Interviewer: What surface does the binder cover? The target is a Streptomyces tail assembly chaperone, possibly just one domain of it, and the binder is a nanobody.

The target sequence is: MASYSLDDIRAAAERKYGSTDIEVGGEAVRLLNPLRLPKARRDALLTLQEQMGKEDSDQAELLSEAIRTVAQSEKAAAKLLDEVDGDLAILAEIFGHYGESTQAGEASASQG

The starting nanobody is: EVQLVESGGGLVQAGGSLRLSCVASGITSSMLAMAWYRQPPGNERDWVATIIKDNTFYADSVKGRFTVSRDNAKNTLYLQMNSLEPEDTATYYCWDILTIIWGQGTLVTVSS

Backbone model:
């Protein structure tokens, strides 16, 4: 009979749905997995998508606002964003890593 | 609700080329802040490329070989993959950064 500890199960769940942690000044700034976001924050991301479509939108500012939306707190986001200072290449790298830590729908895909 | 559908995967020989497509279905996707990821069999998902409006960013492992682009008239994201290697074998996913929505993926197999 197979035996699994609850702690092992928790650890597996945290790997799948855990935060993306970025070290700033020796402290972790946590970007929450989308499954951990309350609905209001997910709705805010949709608003940012619409704003990105506007012709004179500021790409770096919109992605910075997305970081504020998914970060564990406004203070954590501000700490990270102060170091980023609007650098679009750094923002792209941050979101690159964020996407790696988020699962692409755990639903079974039958596509081969 | 917005859905992302990837296509264009298949079997290709090493050194060959393949173009993947990602089409948004739904009312509001602008596809202006999009990324490609890949998940090799039995491995974690890796970031491949990002396009933010007119700016493109690439993982080191694909730079110079892959090109991300977008056709705004067709609301379609592309990933042109050249000089393919067996290590590029993976399921490829597109991701809308601001909506945190993933597709089902399209399988690319590169044979030696």
């Amino acid at each position: 009979m197979a035996s699994y500890s609850l702690d092992d199960i928790r650890a597996a769940a945290e790997r799948k749905y855990g935060s993306t942690d970025i070290e700033v000044g020796g402290e972790a700034v946590r970007l929450l997995n989308p499954l951990r976001l309350p609905k209001a924050r997910r709705d805010a991301l949709l608003t940012l998508q619409e704003q990105m479509g506007k012709e004179d939108s500021d790409q770096a500012e919109l992605l910075s606002e997305a970081i504020r939306t998914v970060a564990q707190s406004e203070k954590a986001a501000a700490k990270l964003l102060d170091e980023v200072d609007g650098d679009l290449a750094i923002l792209a790298e941050i979101f690159g890593h964020y996407g790696e830590s988020t699962q692409a729908g755990e639903a079974s895909a039958s596509q081969g | 609700e917005v859905q992302l559908v990837e296509s264009g995967g298949g079997l290709v020989q090493a050194g060959g080329s393949l173009r993947l497509s990602c089409v948004a279905s739904g009312i509001t996707s602008s596809m202006l802040a999009m990324a490609w990821y890949r998940q090799p069999p039995g491995n974690e998902r890796d970031w491949v490329a990002t396009i933010i409006k007119d700016n493109t960013f690439y993982a080191d492992s694909v730079k110079g070989r892959f090109t991300v682009s977008r056709d705004n008239a067709k609301n379609t994201l592309y990933l042109q993959m050249n000089s393919l290697e067996p290590e590029d074998t993976a399921t490829y996913y597109c991701w809308d950064i601001l909506t945190i929505i993933w597709g089902q993926g399209t399988l690319v197999t590169v044979s030696s």

Designer: It covers a mostly helical surface where hydrophobic and polar side chains mix, along with a loop carrying the target's Lys54 and Ser57. The nanobody meets it with its three binding loops, CDR1 to CDR3, and part of its framework. Numbering runs sequentially along each chain, with no antibody scheme. All structures and binding changes here come from a prediction model's assessment of each variant, and none is measured.

Interviewer: Does p.Ile52Phe, in CDR2, weaken the binder's hold?

Designer: Yes, the predicted hold is greatly reduced. The binder's Ile52 rests against the target's Gln59, Leu63, Leu88 and Ala92, and with phenylalanine the model cannot place the binder reliably. The ring may be hard to accommodate in this design as it stands, so isoleucine stays.

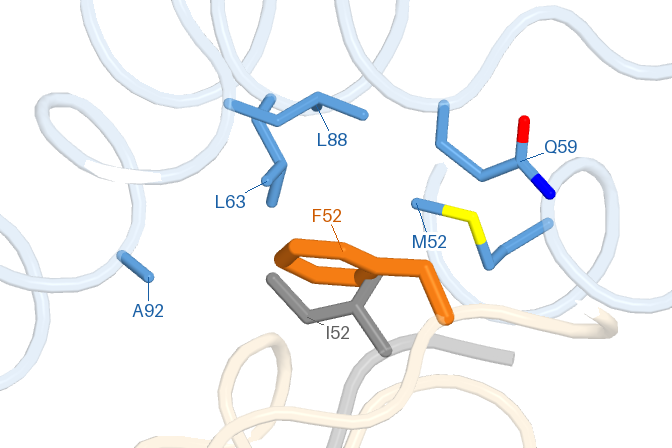
The p.Ile52Phe change near the target's Gln59, Leu63, Leu88 and Ala92, with the old side chain gray, the new one orange and target residues blue. Only one of the repeated predictions is pictured each time, with dashes for its possible hydrogen bonds; the text follows the consensus of the predictions, so the two can differ.

Interviewer: Is p.Phe57Ala in CDR2, together with p.Asp96Glu in CDR3, favourable?

Designer: It is predicted to be neutral, and neither change is kept. The binder's Phe57 covers the target's Leu88, Ala89 and Ala92, whereas alanine only grazes that helix. Glutamate preserves the hydrogen bond to the target's Gln49. Contacts shift elsewhere too, with the binder's Leu98 reaching the target's Ala66 and Phe95, which may offset the lost ring.

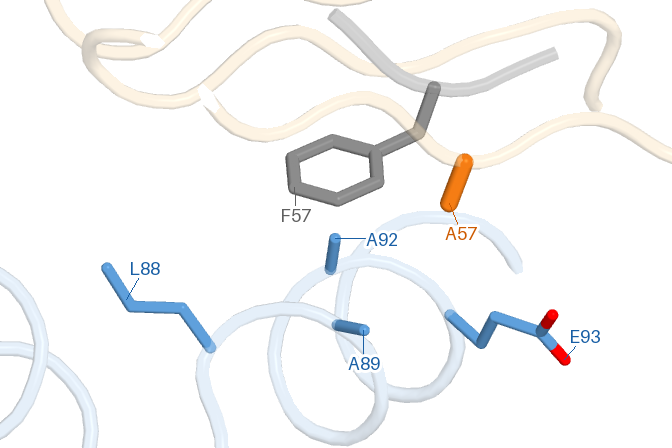
The p.Phe57Ala change beside the target's Leu88, Ala89, Ala92 and Glu93.

Interviewer: Summarise the binding consequence of p.Ile97Ala, in CDR3.

Designer: Predicted binding is much reduced. The binder's Ile97 lies against the target's Phe95, and the alanine variant has no dependable docked position. A lone methyl group probably leaves too much of that aromatic surface uncovered.

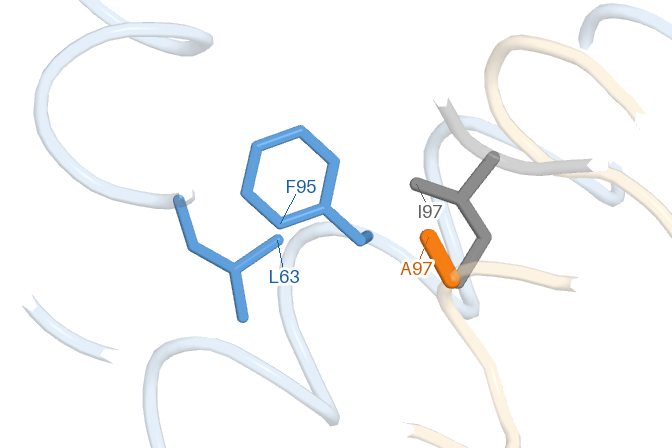
The p.Ile97Ala change near the target's Leu63 and Phe95.

Interviewer: Does p.Phe57Trp loosen the hold?

Designer: Yes, the modelled hold is far weaker. Phenylalanine fits against the target's Leu88, Ala89 and Ala92, but tryptophan leaves the binder's placement uncertain. Alanines let a ring come close to the helix, and a larger ring may not fit there.

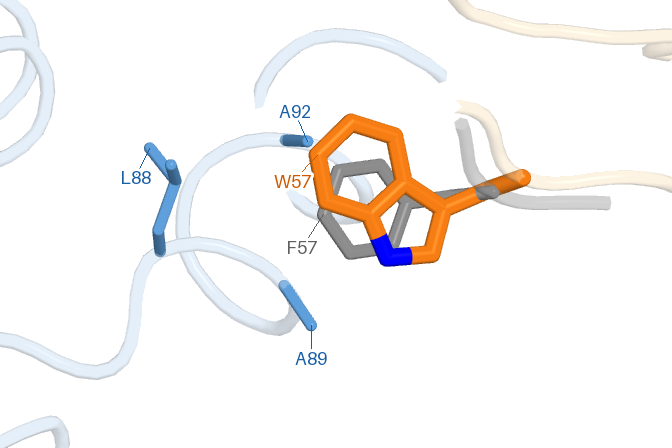
The p.Phe57Trp change beside the target's Leu88, Ala89 and Ala92.

Interviewer: Would you call p.Asn55Tyr, in CDR2, favourable?

Designer: It is neither favourable nor harmful in the prediction. The binder's Asn55 hydrogen-bonds to the target's Gln59 and touches Leu88. Tyrosine keeps only the leucine contact, so the bond seems dispensable. The working design retains asparagine.

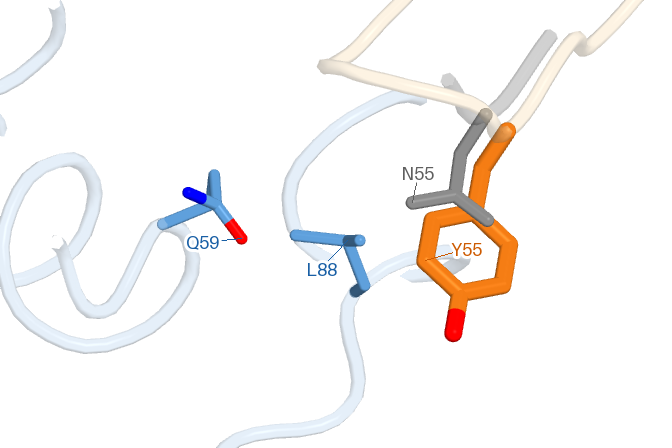
The p.Asn55Tyr change near the target's Gln59 and Leu88.

Interviewer: Sum up what p.Phe57Ile does to binding.

Designer: Computed binding is reduced. Isoleucine still meets the target's Ala89 and Ala92 but loses Leu88. That loss is unlikely to be the whole explanation, since the alanine variant also gives it up and holds level, albeit alongside a second change.

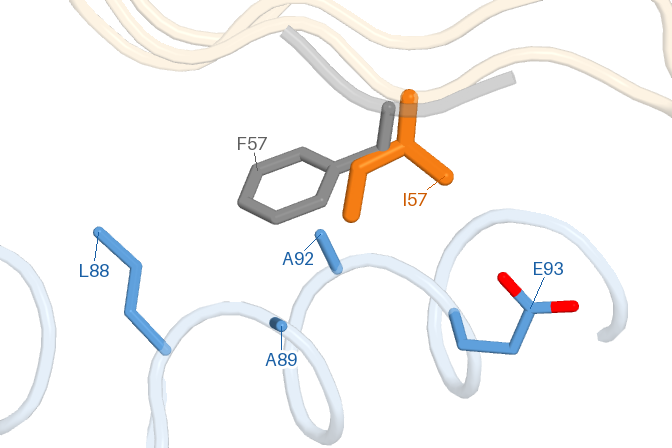
The p.Phe57Ile change beside the target's Leu88, Ala89, Ala92 and Glu93.

Interviewer: Does p.Ser29Asp, in CDR1, reduce the hold?

Designer: No, the expected hold is essentially unaffected. The binder's Ser29 only brushes the target's Gln49, and aspartate makes no consistent contact. The position seems too peripheral for the new charge to matter, and serine stays.

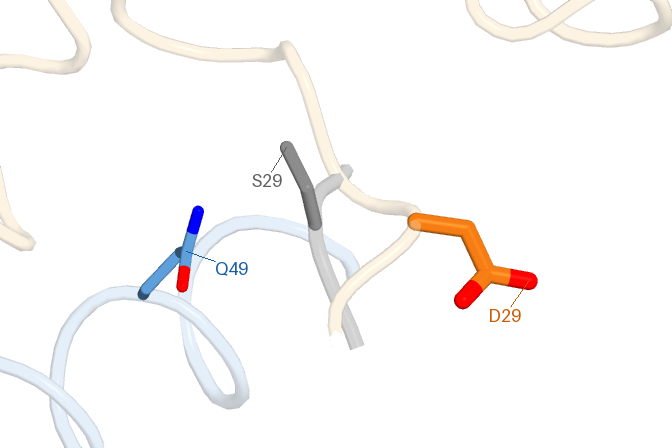
The p.Ser29Asp change near the target's Gln49.

Interviewer: Is p.Ile97Val a favourable change?

Designer: The prediction is neutral, so isoleucine remains. Valine is one carbon smaller but still contacts the target's Phe95. Taken with the alanine result, this suggests that a branched hydrophobic side chain supplies enough bulk here.

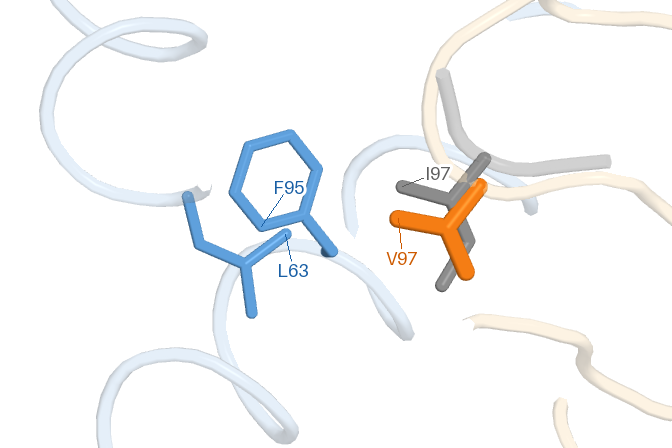
The p.Ile97Val change near the target's Leu63 and Phe95.

Interviewer: What is the binding consequence of p.Lys53Leu, in CDR2?

Designer: Modelled binding falls sharply. The binder's Lys53 hydrogen-bonds to the target's Ser57 and the backbone of Lys54, and leans on Gln59. With leucine, no trustworthy complex emerges. Its side chain cannot donate hydrogen bonds, which this target loop probably needs.

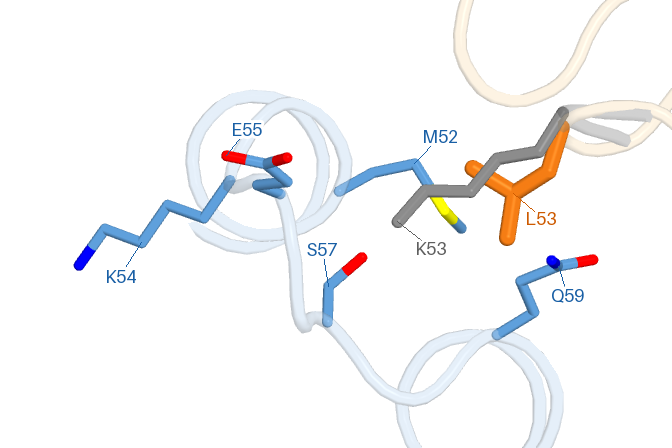
The p.Lys53Leu variant laid onto the earlier design's pose, near the target's Lys54, Ser57 and Gln59.

Interviewer: Do p.Lys53Gly and the CDR3 change p.Thr99Val together weaken the hold?

Designer: Yes, the predicted hold is much weaker. Glycine removes the side chain that bonds to the target's loop, while valine replaces the hydroxyl of a threonine lying against the target's Leu46 and Gln49. The docking becomes uncertain. Losing lysine could be enough, given the leucine result, but the two effects cannot be separated.

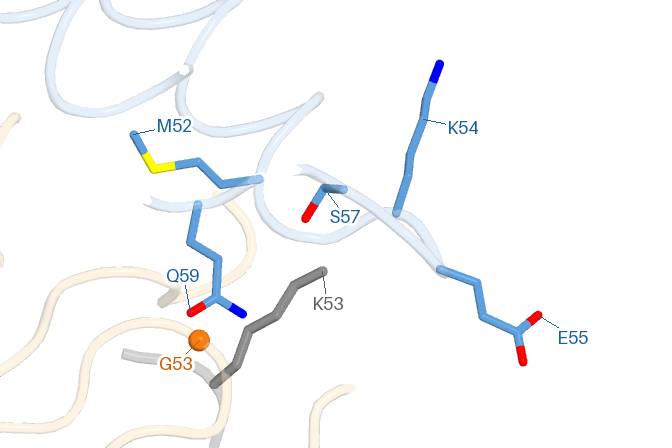
The p.Lys53Gly change near the target's Lys54, Ser57 and Gln59.

Interviewer: Could you say whether p.Ile100Leu, in CDR3, is favourable?

Designer: Yes, it is predicted to be favourable, and this variant becomes the working design. Leucine keeps isoleucine's contacts with the target's Pro34 and Leu45 and adds the target's Tyr98, although the binder's Trp47 loses touch with the target's Glu93. Branching farther from the backbone may suit this hydrophobic patch better.

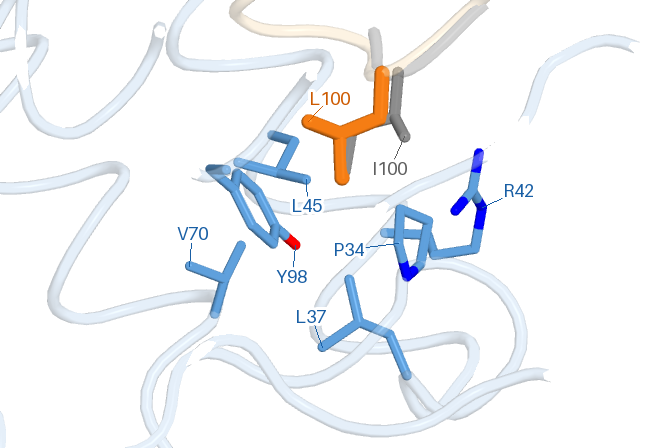
The p.Ile100Leu change among the target's Pro34, Leu45 and Tyr98.

Interviewer: Summarise the effect of p.Phe57Gly with p.Thr99Ser.

Designer: Expected binding is greatly reduced. Glycine removes the ring covering the target's Leu88, Ala89 and Ala92, and serine trims the side chain beside the target's Leu46 and Gln49. The model finds no convincing arrangement. Lost packing or a more flexible CDR2 could be responsible, but neither change is tested alone.

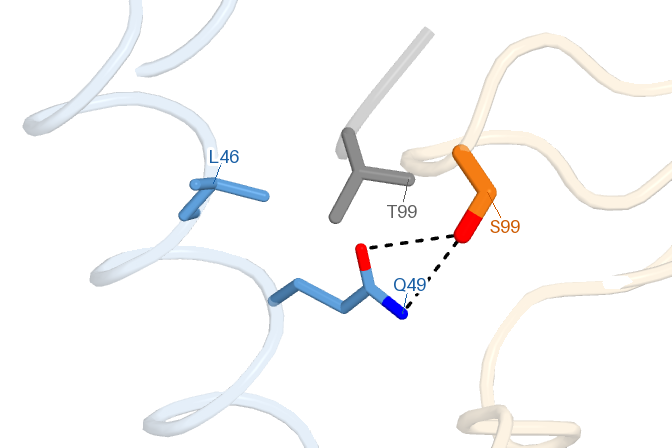
The p.Thr99Ser change near the target's Leu46 and Gln49.

Interviewer: Does p.Phe57Met reduce the hold?

Designer: Yes, the computed hold is reduced. Methionine keeps the target's Ala92 but lets go of Leu88 and Ala89, and new contacts from the binder's Lys53 and Leu98 do not compensate. Hydrophobicity alone seems insufficient here, so phenylalanine stays.

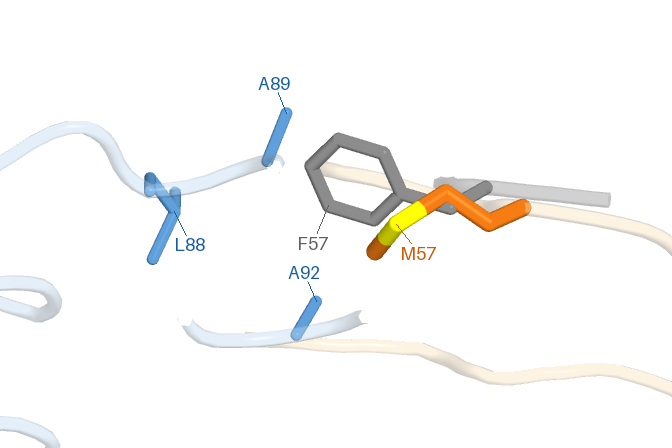
The p.Phe57Met change beside the target's Leu88, Ala89 and Ala92.

Interviewer: Is p.Lys53Arg combined with p.Asp96Phe favourable?

Designer: The pair is neutral in the model and is not carried forward. Arginine maintains hydrogen bonds to the target's Lys54 backbone and Ser57, consistent with that loop preferring a long donor. Phenylalanine rests against the target's Gln49 where aspartate bonds to it. Elsewhere, the binder's Ala33 gains a backbone bond to that glutamine while its Ile97 loses the target's Phe95, so gains and losses may cancel.

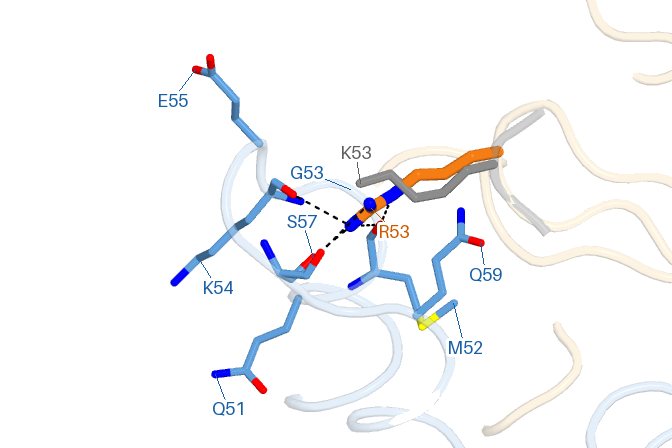
The p.Lys53Arg change near the target's Met52, Lys54, Ser57 and Gln59.

Interviewer: Give me the binding consequence of p.Leu98Phe, in CDR3.

Designer: Predicted binding is enhanced, and the change joins Leu100 in the working design. The binder's Leu98 touches the target's Gln49 and Met52, while phenylalanine also reaches Leu48, Leu63 and Ala66. The ring appears to fill a hydrophobic hollow between helices. Some contacts lapse, including that of the binder's Ile52 with the target's Leu88.

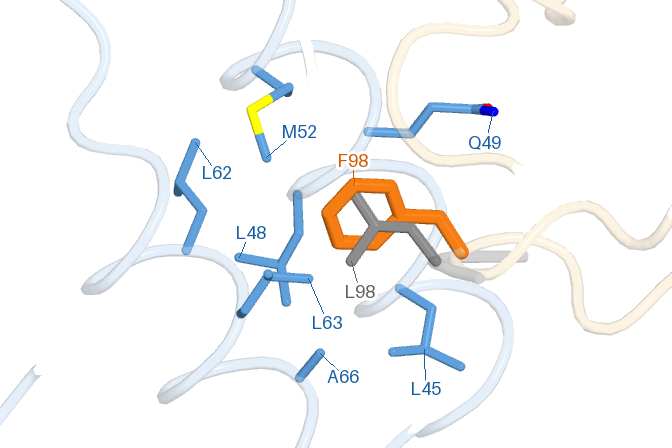
The p.Leu98Phe change among the target's Leu48, Gln49, Met52, Leu63 and Ala66.

Interviewer: Does p.Trp95Arg, in CDR3, weaken the hold?

Designer: Yes, the modelled hold drops steeply. The binder's Trp95 lies against the target's Phe95, Tyr98 and Gly99, and with arginine the complex is no longer reliably predicted. A flexible, charged side chain is probably a poor substitute for a broad ring on this aromatic surface.

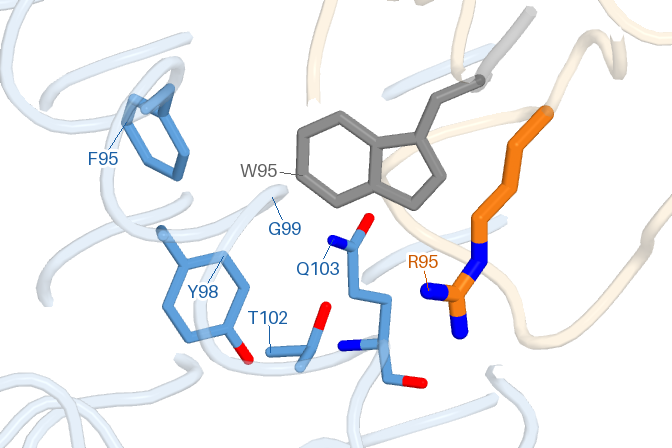
The p.Trp95Arg change beside the target's Phe95, Tyr98 and Gly99.

Interviewer: Is p.Ile52Val favourable?

Designer: Its expected effect is neutral. Valine keeps the contacts with the target's Gln59 and Leu63 and also touches Met52. A slightly smaller hydrophobic side chain seems adequate, but the working design keeps isoleucine.

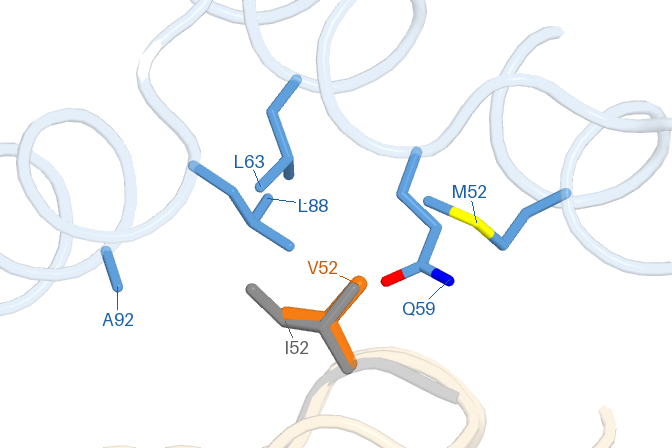
The p.Ile52Val change near the target's Met52, Gln59 and Leu63.

Interviewer: Summarise the consequence of p.Leu32Asp, in CDR1, together with p.Ile52Phe.

Designer: Computed binding is enhanced, and both changes are kept. Aspartate touches the target's Met52, as leucine does. Phenylalanine keeps the target's Leu63 and trades Gln59 for Leu91 and Ala92, a more hydrophobic setting. The binder's Thr50 also gains the target's Ala92, and its Phe98 gains the target's Leu62. Since p.Ile52Phe alone is far worse in the starting design, its effect appears to depend on Asp32, the CDR3 changes, or both. Neither member of this pair can take sole credit.

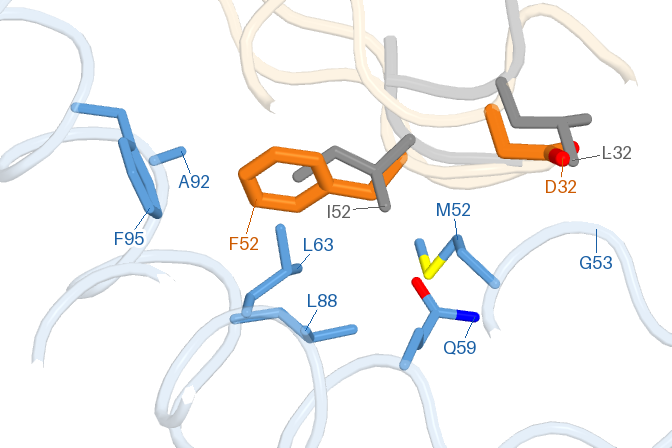
The p.Ile52Phe and p.Leu32Asp changes near the target's Met52, Gln59, Leu63 and Ala92.

Interviewer: Which design comes out best overall?

Designer: The one carrying p.Leu32Asp, p.Ile52Phe, p.Leu98Phe and p.Ile100Leu. It is predicted to bind far better than the start, with a confidently modelled interface.

Its sequence is: EVQLVESGGGLVQAGGSLRLSCVASGITSSMDAMAWYRQPPGNERDWVATIFKDNTFYADSVKGRFTVSRDNAKNTLYLQMNSLEPEDTATYYCWDIFTLIWGQGTLVTVSS

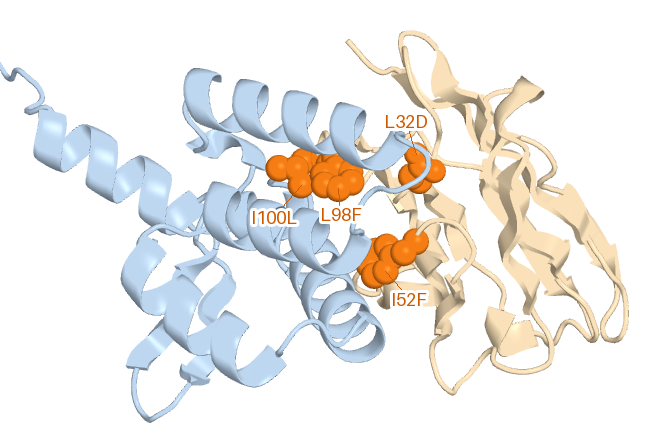
The whole final complex, with the target pale blue, the binder pale orange and side chains that differ from the start as orange spheres.

Interviewer: What does this target want from a binder?

Designer: The predictions favour well-fitted hydrophobic side chains, especially in CDR3. The binder's Phe98 fills the hollow around the target's Leu48, Met52 and Leu63, and its Leu100 meets the target's Pro34 and Leu45. The target's Phe95 is best covered by the binder's Trp95 and an isoleucine or valine at position 97. The binder's framework residues Tyr37 and Trp47 add packing and hydrogen bonds around the target's Gly96 and Glu100, though no variant tests them.

In CDR2, the predictions favour a long hydrogen-bond donor at position 53, either lysine or probably arginine, facing the target's loop. Phenylalanine suits position 57, over the target's Leu88, Ala89 and Ala92. Position 52 takes isoleucine or valine, with phenylalanine favoured only alongside the other kept changes.

They argue against alanine at binder position 97, arginine at 95, leucine at 53, and tryptophan, isoleucine or methionine at 57. Extra bulk appears to help only where the target and the neighbouring binder residues leave room for it.